# Mutations in an antibody Fv designed against a Complex 1 LYR protein

The target was the Complex 1 LYR protein domain-containing protein from Auriculariopsis ampla.

Target sequence: MPPMSGLQREVSALYRRALRMAARKDPAKRADWSTFVRYTFRTRAESVGPRDVGAIEYLMRQGRKQLELYEEESVRNCSVTSEMRAWDDAQRRRSPKDPQR

Starting Fv, numbered sequentially along each chain: VH: QVQLQQSGPDVVRPGVSVKISCKGSGYDFIISDIHWVKQSHAKSLEWIGVIYPNVDKAKYNQKFKGKAAITVDKSSSTAYLELARLTSEDSAIYYCASVEFLDGSEYWGQGTSVTVSS VL: DIVLTQSPATLSVTPGDSVSLSCRASQTIDSYLHWYQQKSHESPRLLIKYAKILESGIPSRFSGSGSGTDFTLSINSVETEDFGMYFCQQDYLVTYTFGAGTKLELK

Structure prediction before any mutation:
Amino acid sequence: MPPMSGLQREVSALYRRALRMAARKDPAKRADWSTFVRYTFRTRAESVGPRDVGAIEYLMRQGRKQLELYEEESVRNCSVTSEMRAWDDAQRRRSPKDPQR
Amino acid sequence: QVQLQQSGPDVVRPGVSVKISCKGSGYDFIISDIHWVKQSHAKSLEWIGVIYPNVDKAKYNQKFKGKAAITVDKSSSTAYLELARLTSEDSAIYYCASVEFLDGSEYWGQGTSVTVSS
Amino acid sequence: DIVLTQSPATLSVTPGDSVSLSCRASQTIDSYLHWYQQKSHESPRLLIKYAKILESGIPSRFSGSGSGTDFTLSINSVETEDFGMYFCQQDYLVTYTFGAGTKLELK
């Protein structure tokens, strides 16, 4: 089995790459892209156990392919449901540094 | 339960167009990739293309450019495959399949039979 | 396009036999190879993803191996419900392709 710290670094790198992609979008669209990225990584990547190397490798391969699409210049808008936005708002309110708290 | 429900079979004349629907329920449609696959003679499978509903972008197998148009209606969680200027070679079963972003959960519709006859 | 060549075209077996199905790619596709089962009058069903990863709910008698260009689906002790078509599929390139299939049938 490969070391879990190596796989954790790869998942973290993919997540950081996805956040960079969101930050490069038009300022008016960045909030939606960021919500999409946080929602999908937290709800989908967290469902995978840290010892399940096969599932982690699958997530990484699938995620890289899909992220390459999102990084294309012609891909500008991202749809976010009210459910995703509510989830994201709830996560941000739990932060100790949240100004609203 | 996750379901991909496709429209019913069509028997059509050559030269017309057909539009097949694929309605998803019980999962996060917006973050799923929707693929279309053609099966001729119930044996050979050909990938037609994919649509990414959250960004409303489709990509196609070069063989099907000009023949197929893939669209989505996000408000109804429905993907569509339109086939233009049908010939007997378009007679096949057409499947939609949904693959969720990241976790890759995969679901298939029941298939839609298209028969082109004169 | 990447061509996937499956062999044999037909495999006749008795329940309880163990079998291996082959898929060969025209170029390296790393581990971007998936296996599907299709029974008569049904939609394809994903069995194995990325050459070796068993899909949830698939019996452990199914297994996959290989990388690069040569891939194998193995069925340990075939059961009567396993008869049908088996397809390999690659998603290494943008255009996905399928093999022509192997028919697994009762001897």

None of these binders was made or assayed, so all structures and binding effects are predictions.

1. With VH I31Q/V55A in place, the target was predicted to be engaged far worse than by the starting sequence. VH Ile31 had packed against target Phe36 and Thr40, and VH Val55 against target Trp33, Tyr70 and Val75. The variant had no reliable binding mode and was dropped. Both mutations reduced hydrophobic surface beside aromatic residues, a plausible cause, but their effects could not be separated.

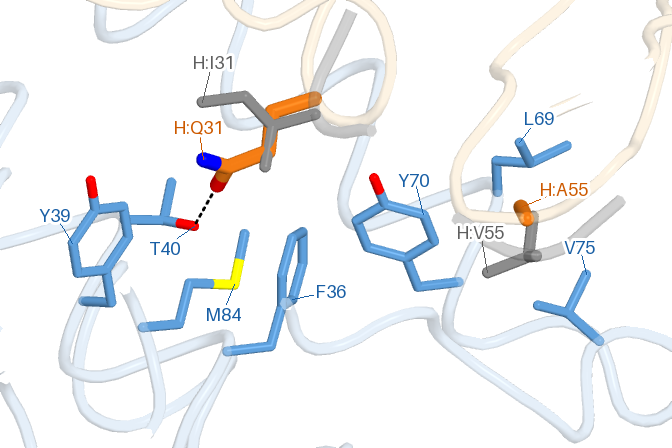
VH I31Q/V55A near target Phe36, Thr40, Tyr70 and Val75, with old side chains gray, new ones orange and target residues blue. Throughout, dashed lines are the polar contacts of just the one model drawn; some don't hold up in repeat predictions, and the text doesn't count them.

2. VH S105E was best thought of as neutral for predicted binding. Neither serine nor glutamate at this CDR-H3 position kept a steady contact with the target, so the new charge apparently had no partner. VH Tyr52 gained packing against target Gln66, but the parent sequence was retained.

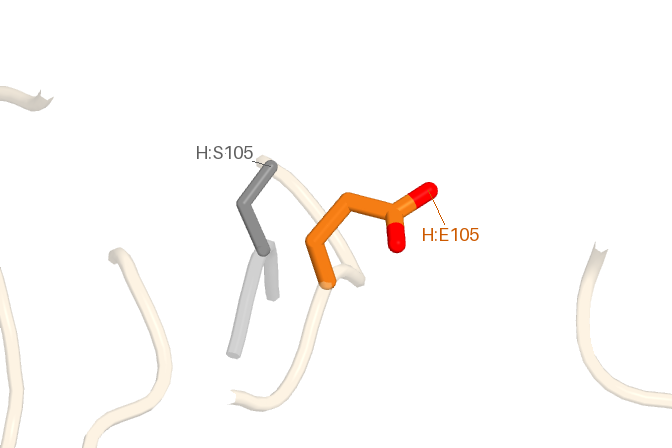
VH S105E, with no target residue close enough to draw.

3. VH N54V, compared with the parent sequence, produced looser predicted binding. In CDR-H2, the asparagine had rested against target Phe36 and made a backbone-to-backbone hydrogen bond with target Ser79. The variant could not be placed with confidence and was discarded. A beta-branched side chain may have disfavored the loop shape behind that pairing.

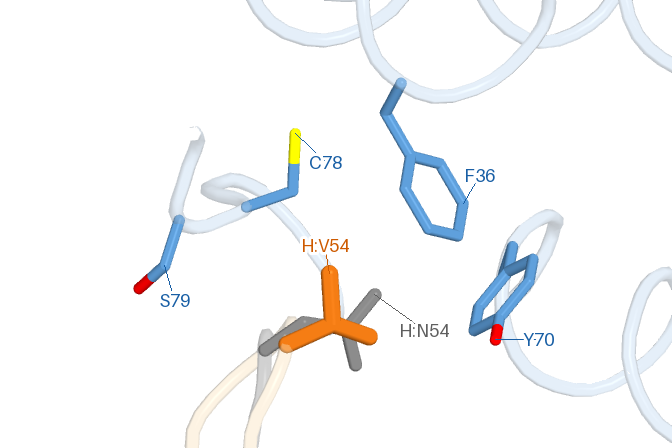
VH N54V near target Phe36, Tyr70, Cys78 and Ser79.

4. VL Y32R was likely a wash for predicted binding and was not kept. The CDR-L1 tyrosine had packed against target Arg61, whereas arginine put a like charge near target Lys65. VL Asp91 lost its backbone hydrogen bond to that lysine, and VH Lys59 lost its packing against target Leu69. The contacts did not explain why these changes cost so little.

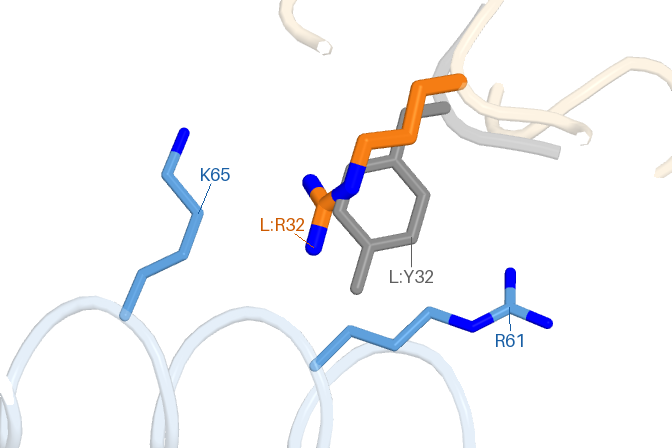
VL Y32R beside target Arg61 and Lys65.

5. Introducing VH K59Y was predicted to lower binding sharply. The CDR-H2 lysine had lain against target Leu69 and formed a salt bridge with target Glu72. Tyrosine offered neither its charge nor its flexibility, although the modelled complex was too uncertain to show which mattered. The parent sequence stood.

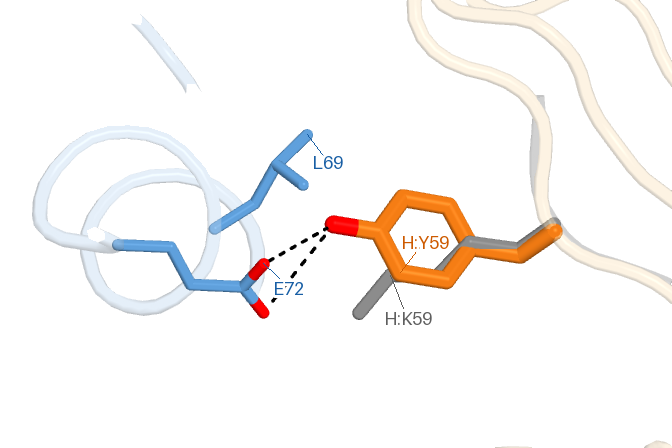
VH K59Y beside target Leu69 and Glu72.

6. With VH K59N in place, modelled engagement was worse than for the parent sequence. Asparagine was polar, but it was shorter than lysine and had no charge to pair with target Glu72. No dependable complex emerged, suggesting that polarity alone was insufficient, and the mutation was dropped.

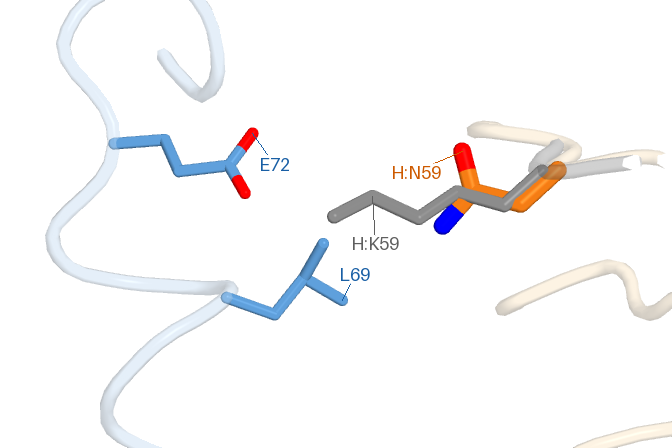
VH K59N with target Leu69 and Glu72.

7. VH K59F amounted to a large downgrade in predicted binding. Phenylalanine could not form the salt bridge to target Glu72 either, and the binder's placement was again uncertain. Both aromatic residues fared worse than asparagine, so ring bulk may have added a penalty of its own. The lysine stayed.

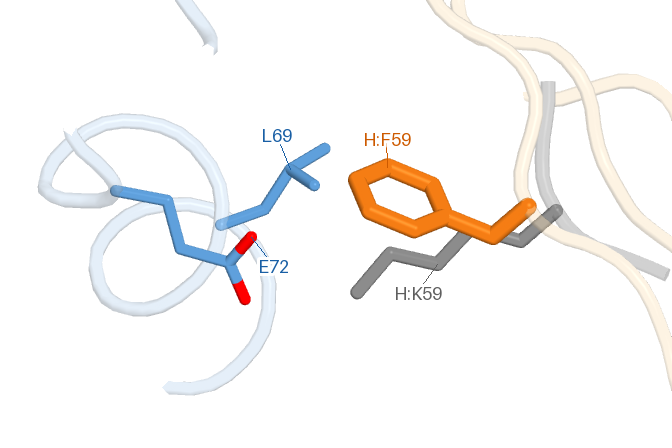
VH K59F near target Leu69 and Glu72.

8. VH V55I, set against the parent sequence, produced far tighter predicted binding and was carried forward. Isoleucine kept the CDR-H2 valine's contacts with target Trp33, Tyr70 and Val75 and also reached target Leu69, which VH Lys59 stopped touching. VH Asn54 gained a hydrogen bond to target Tyr70. The extra carbon probably filled this hydrophobic patch more completely while preserving the branched shape.

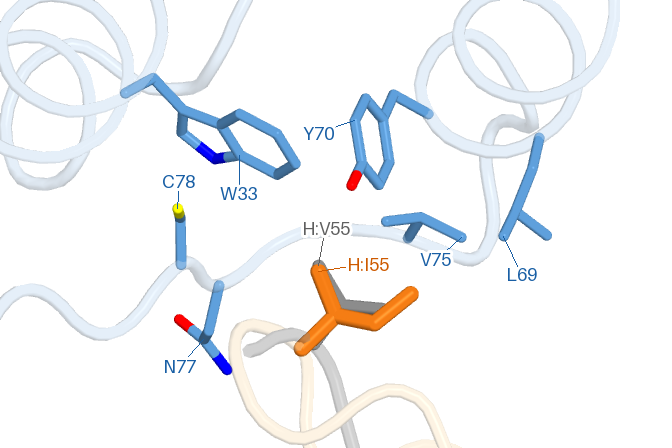
VH V55I among target Trp33, Leu69, Tyr70 and Val75.

9. VL Y96L was a predicted setback relative to the new parent sequence and was not adopted. The CDR-L3 tyrosine had hydrogen-bonded to target Lys65, while leucine made no lasting contact. A shorter side chain without a hydroxyl presumably had little to offer the lysine's amino group.

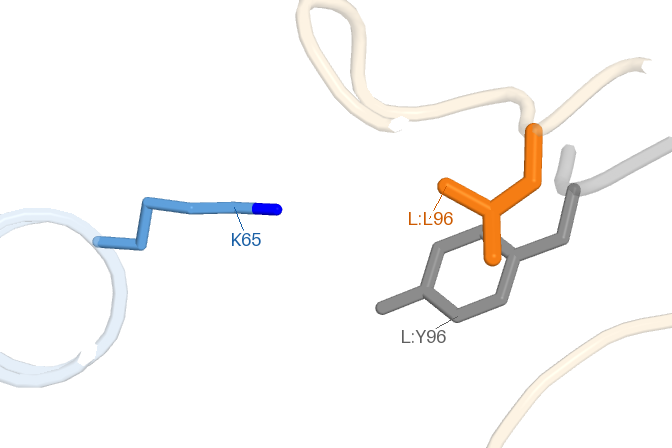
VL Y96L beside target Lys65.

10. Introducing VH D33N was predicted to raise binding, and it joined VH V55I in the parent sequence. This CDR-H1 position hydrogen-bonded to target Gln66 both before and after, and VH Asn54 gained packing against target Tyr70. With an uncharged partner, an amide may have supplied the same bond without the cost of stripping water from a carboxylate.

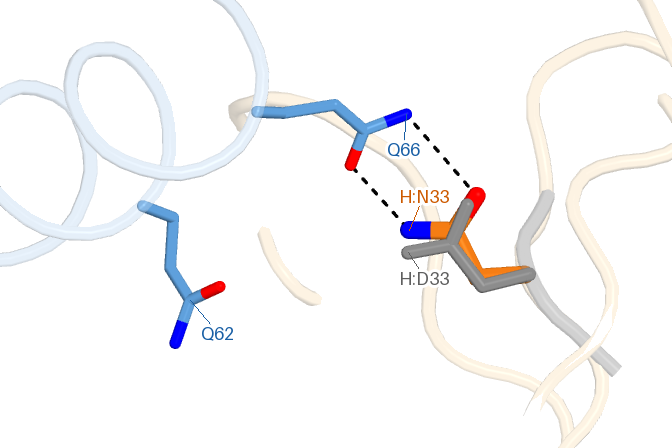
VH D33N near target Gln62 and Gln66.

11. With VH Y52R/VL I53Y in place, the target was predicted to be engaged far worse than by the parent sequence. VH Tyr52 in CDR-H2 had packed against target Gln66 and Leu69, and VL Ile53 in CDR-L2 against target Gly54. The variant gave no trustworthy complex and was set aside. Placing a charge against the target's leucine may have hurt, but neither mutation was isolated.

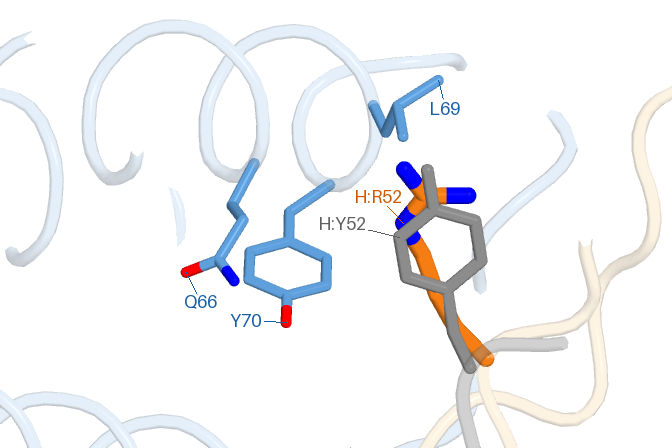
VH Y52R near target Gln66, Leu69 and Tyr70.

12. VH K57I/VL I53Y counted as an upgrade to predicted binding, and both mutations were carried forward. In CDR-H2, VH Ile57 packed against target Val75, replacing the lysine's salt bridge to target Glu72 and hydrogen bond to target Ser74. VL Tyr53 extended the contact with target Gly54 to neighboring Val53 and Glu57. Elsewhere, VH Lys59 lost its salt bridge, VH Asn54 its packing against target Tyr70, and VL Tyr32 its packing against target Lys65. The new packing seemingly outweighed these losses, though neither mutation could be credited alone. The result also made VH Y52R the likelier culprit in the previous variant.

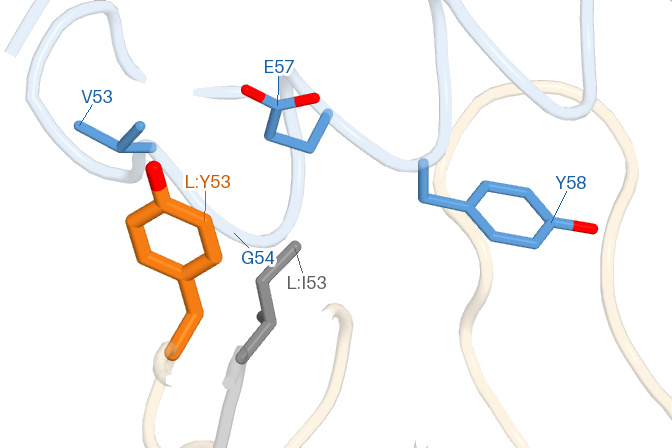
VL I53Y near target Val53, Gly54, Glu57 and Tyr58.

13. VL Y50I produced predicted binding about equivalent to that of the parent sequence and was not kept. Isoleucine preserved this CDR-L2 position's packing against target Glu57 and Tyr58, but lost the contact with target Arg61 and the hydrogen bond to target Gln62. Neighbors may have compensated: VL His34 met target Tyr58, and VL Asp91 and Tyr92 gained backbone hydrogen bonds to target Arg61.

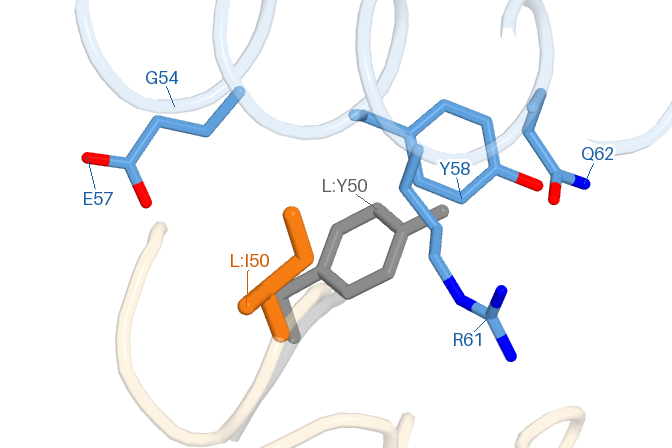
VL Y50I near target Glu57, Tyr58, Arg61 and Gln62.

14. VH N54M/F101H was a large predicted setback and was discarded. VH Met54 retained the backbone pairing with target Ser79 but not the hydrogen bond to target Tyr70. In CDR-H3, VH His101 exchanged packing against target Gln66 and Tyr70 for hydrogen bonds to target Thr40, Arg44 and Gln66. The binder shifted, restoring the VH Lys59 salt bridge but separating VH Asp28 from target Tyr39 and Arg44. The added polar contacts apparently did not make up the loss, and blame could not be apportioned between the mutations.

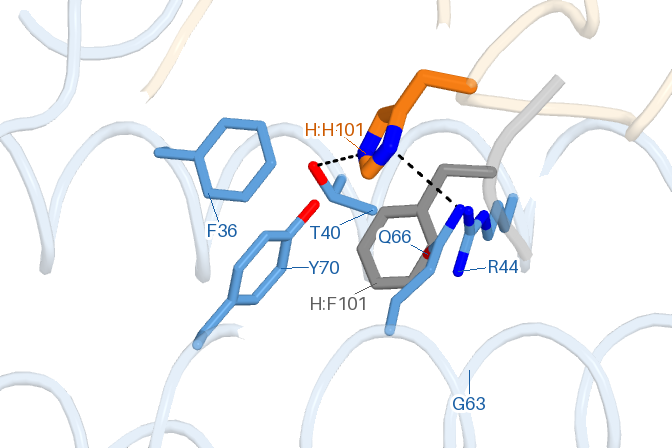
VH F101H among target Phe36, Thr40, Arg44, Gln66 and Tyr70.

15. Introducing VH F101L was predicted to lower binding, so phenylalanine stayed. Leucine still touched target Phe36 and Gln66 and gained backbone hydrogen bonds to target Arg44 and Gln66, but no longer reached target Thr40 or Tyr70. The binder again shifted, regaining the VH Lys59 salt bridge and losing the VH Asp28 contacts. This site seemed to need the full phenyl ring as well as hydrophobicity.

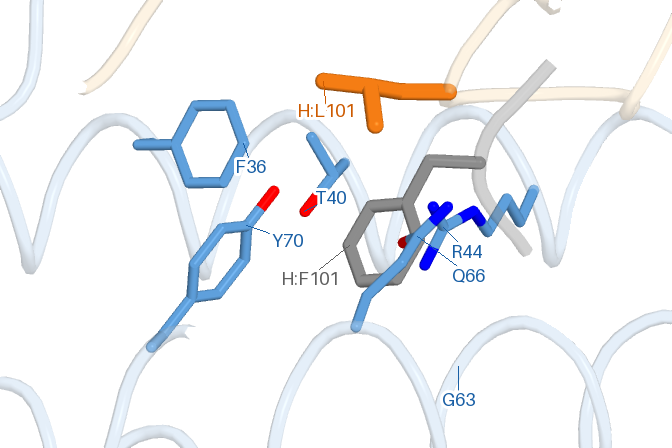
VH F101L among target Phe36, Thr40, Arg44, Gln66 and Tyr70.

16. With VH N54D in place, modelled engagement was far worse than for the parent sequence. The asparagine had packed against target Phe36 and Cys78 and hydrogen-bonded to target Tyr70 and Ser79. Aspartate yielded no reliable complex and was rejected. Because the two side chains are nearly the same shape, a charge in these largely nonpolar surroundings was the probable cause.

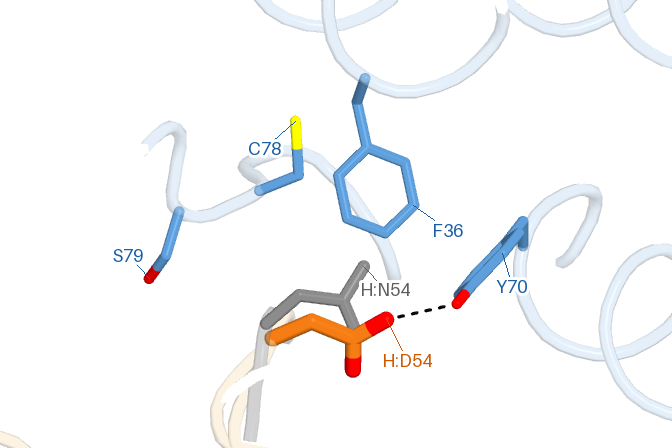
VH N54D near target Phe36, Tyr70, Cys78 and Ser79.

17. VH I30P/VL D30G represented a downgrade in predicted binding and was not kept. In CDR-H1, proline held the isoleucine's contacts with target Thr81 and Met84 but lost target Ser79. In CDR-L1, glycine removed the salt bridge to target Arg61. Either loss, or altered loop flexibility, could have been responsible.

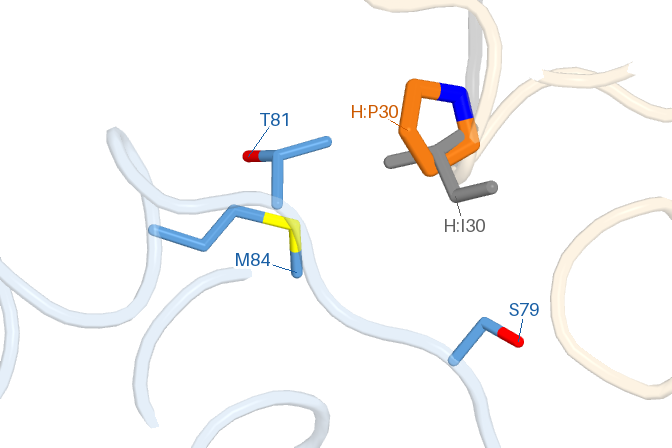
VH I30P near target Ser79, Thr81 and Met84.

The best design was variant 12, which carried VH D33N/V55I/K57I and VL I53Y and was predicted to bind far better than the starting Fv, in a confidently modelled complex.

Final sequence: VH: QVQLQQSGPDVVRPGVSVKISCKGSGYDFIISNIHWVKQSHAKSLEWIGVIYPNIDIAKYNQKFKGKAAITVDKSSSTAYLELARLTSEDSAIYYCASVEFLDGSEYWGQGTSVTVSS VL: DIVLTQSPATLSVTPGDSVSLSCRASQTIDSYLHWYQQKSHESPRLLIKYAKYLESGIPSRFSGSGSGTDFTLSINSVETEDFGMYFCQQDYLVTYTFGAGTKLELK

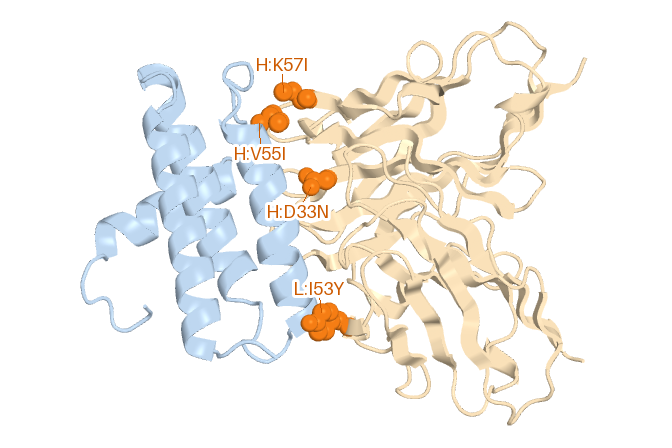
The final complex, with the target pale blue, the binder pale orange and side chains that differ from the start as orange spheres.

Overall, the predictions favored close hydrophobic packing around target Trp33, Phe36, Leu69, Tyr70 and Val75. VH Ile55 and the ring of VH Phe101 had the clearest support there, alongside neutral amides at VH Asn33 and Asn54 for hydrogen bonds to target Gln66 and Tyr70. VH Ile30, Ile31, Tyr52 and Leu102 extended the packing, though none was varied alone, and VH Ile57 and VL Tyr53 were favored as a pair. Acidic residues met the target's arginines, VH Asp28 and Glu100 at target Arg44 and VL Asp30 at target Arg61. VH Lys59 and VL Tyr96 were preferred to the replacements tried, although neither held a steady contact in the final complex.

The predictions tolerated the mutations at VH Ser105, VL Tyr32 and VL Tyr50. They disfavored an acidic or beta-branched replacement for VH Asn54, an aromatic one for VH Lys59, and a smaller one for VH Phe101, even when it brought new hydrogen bonds.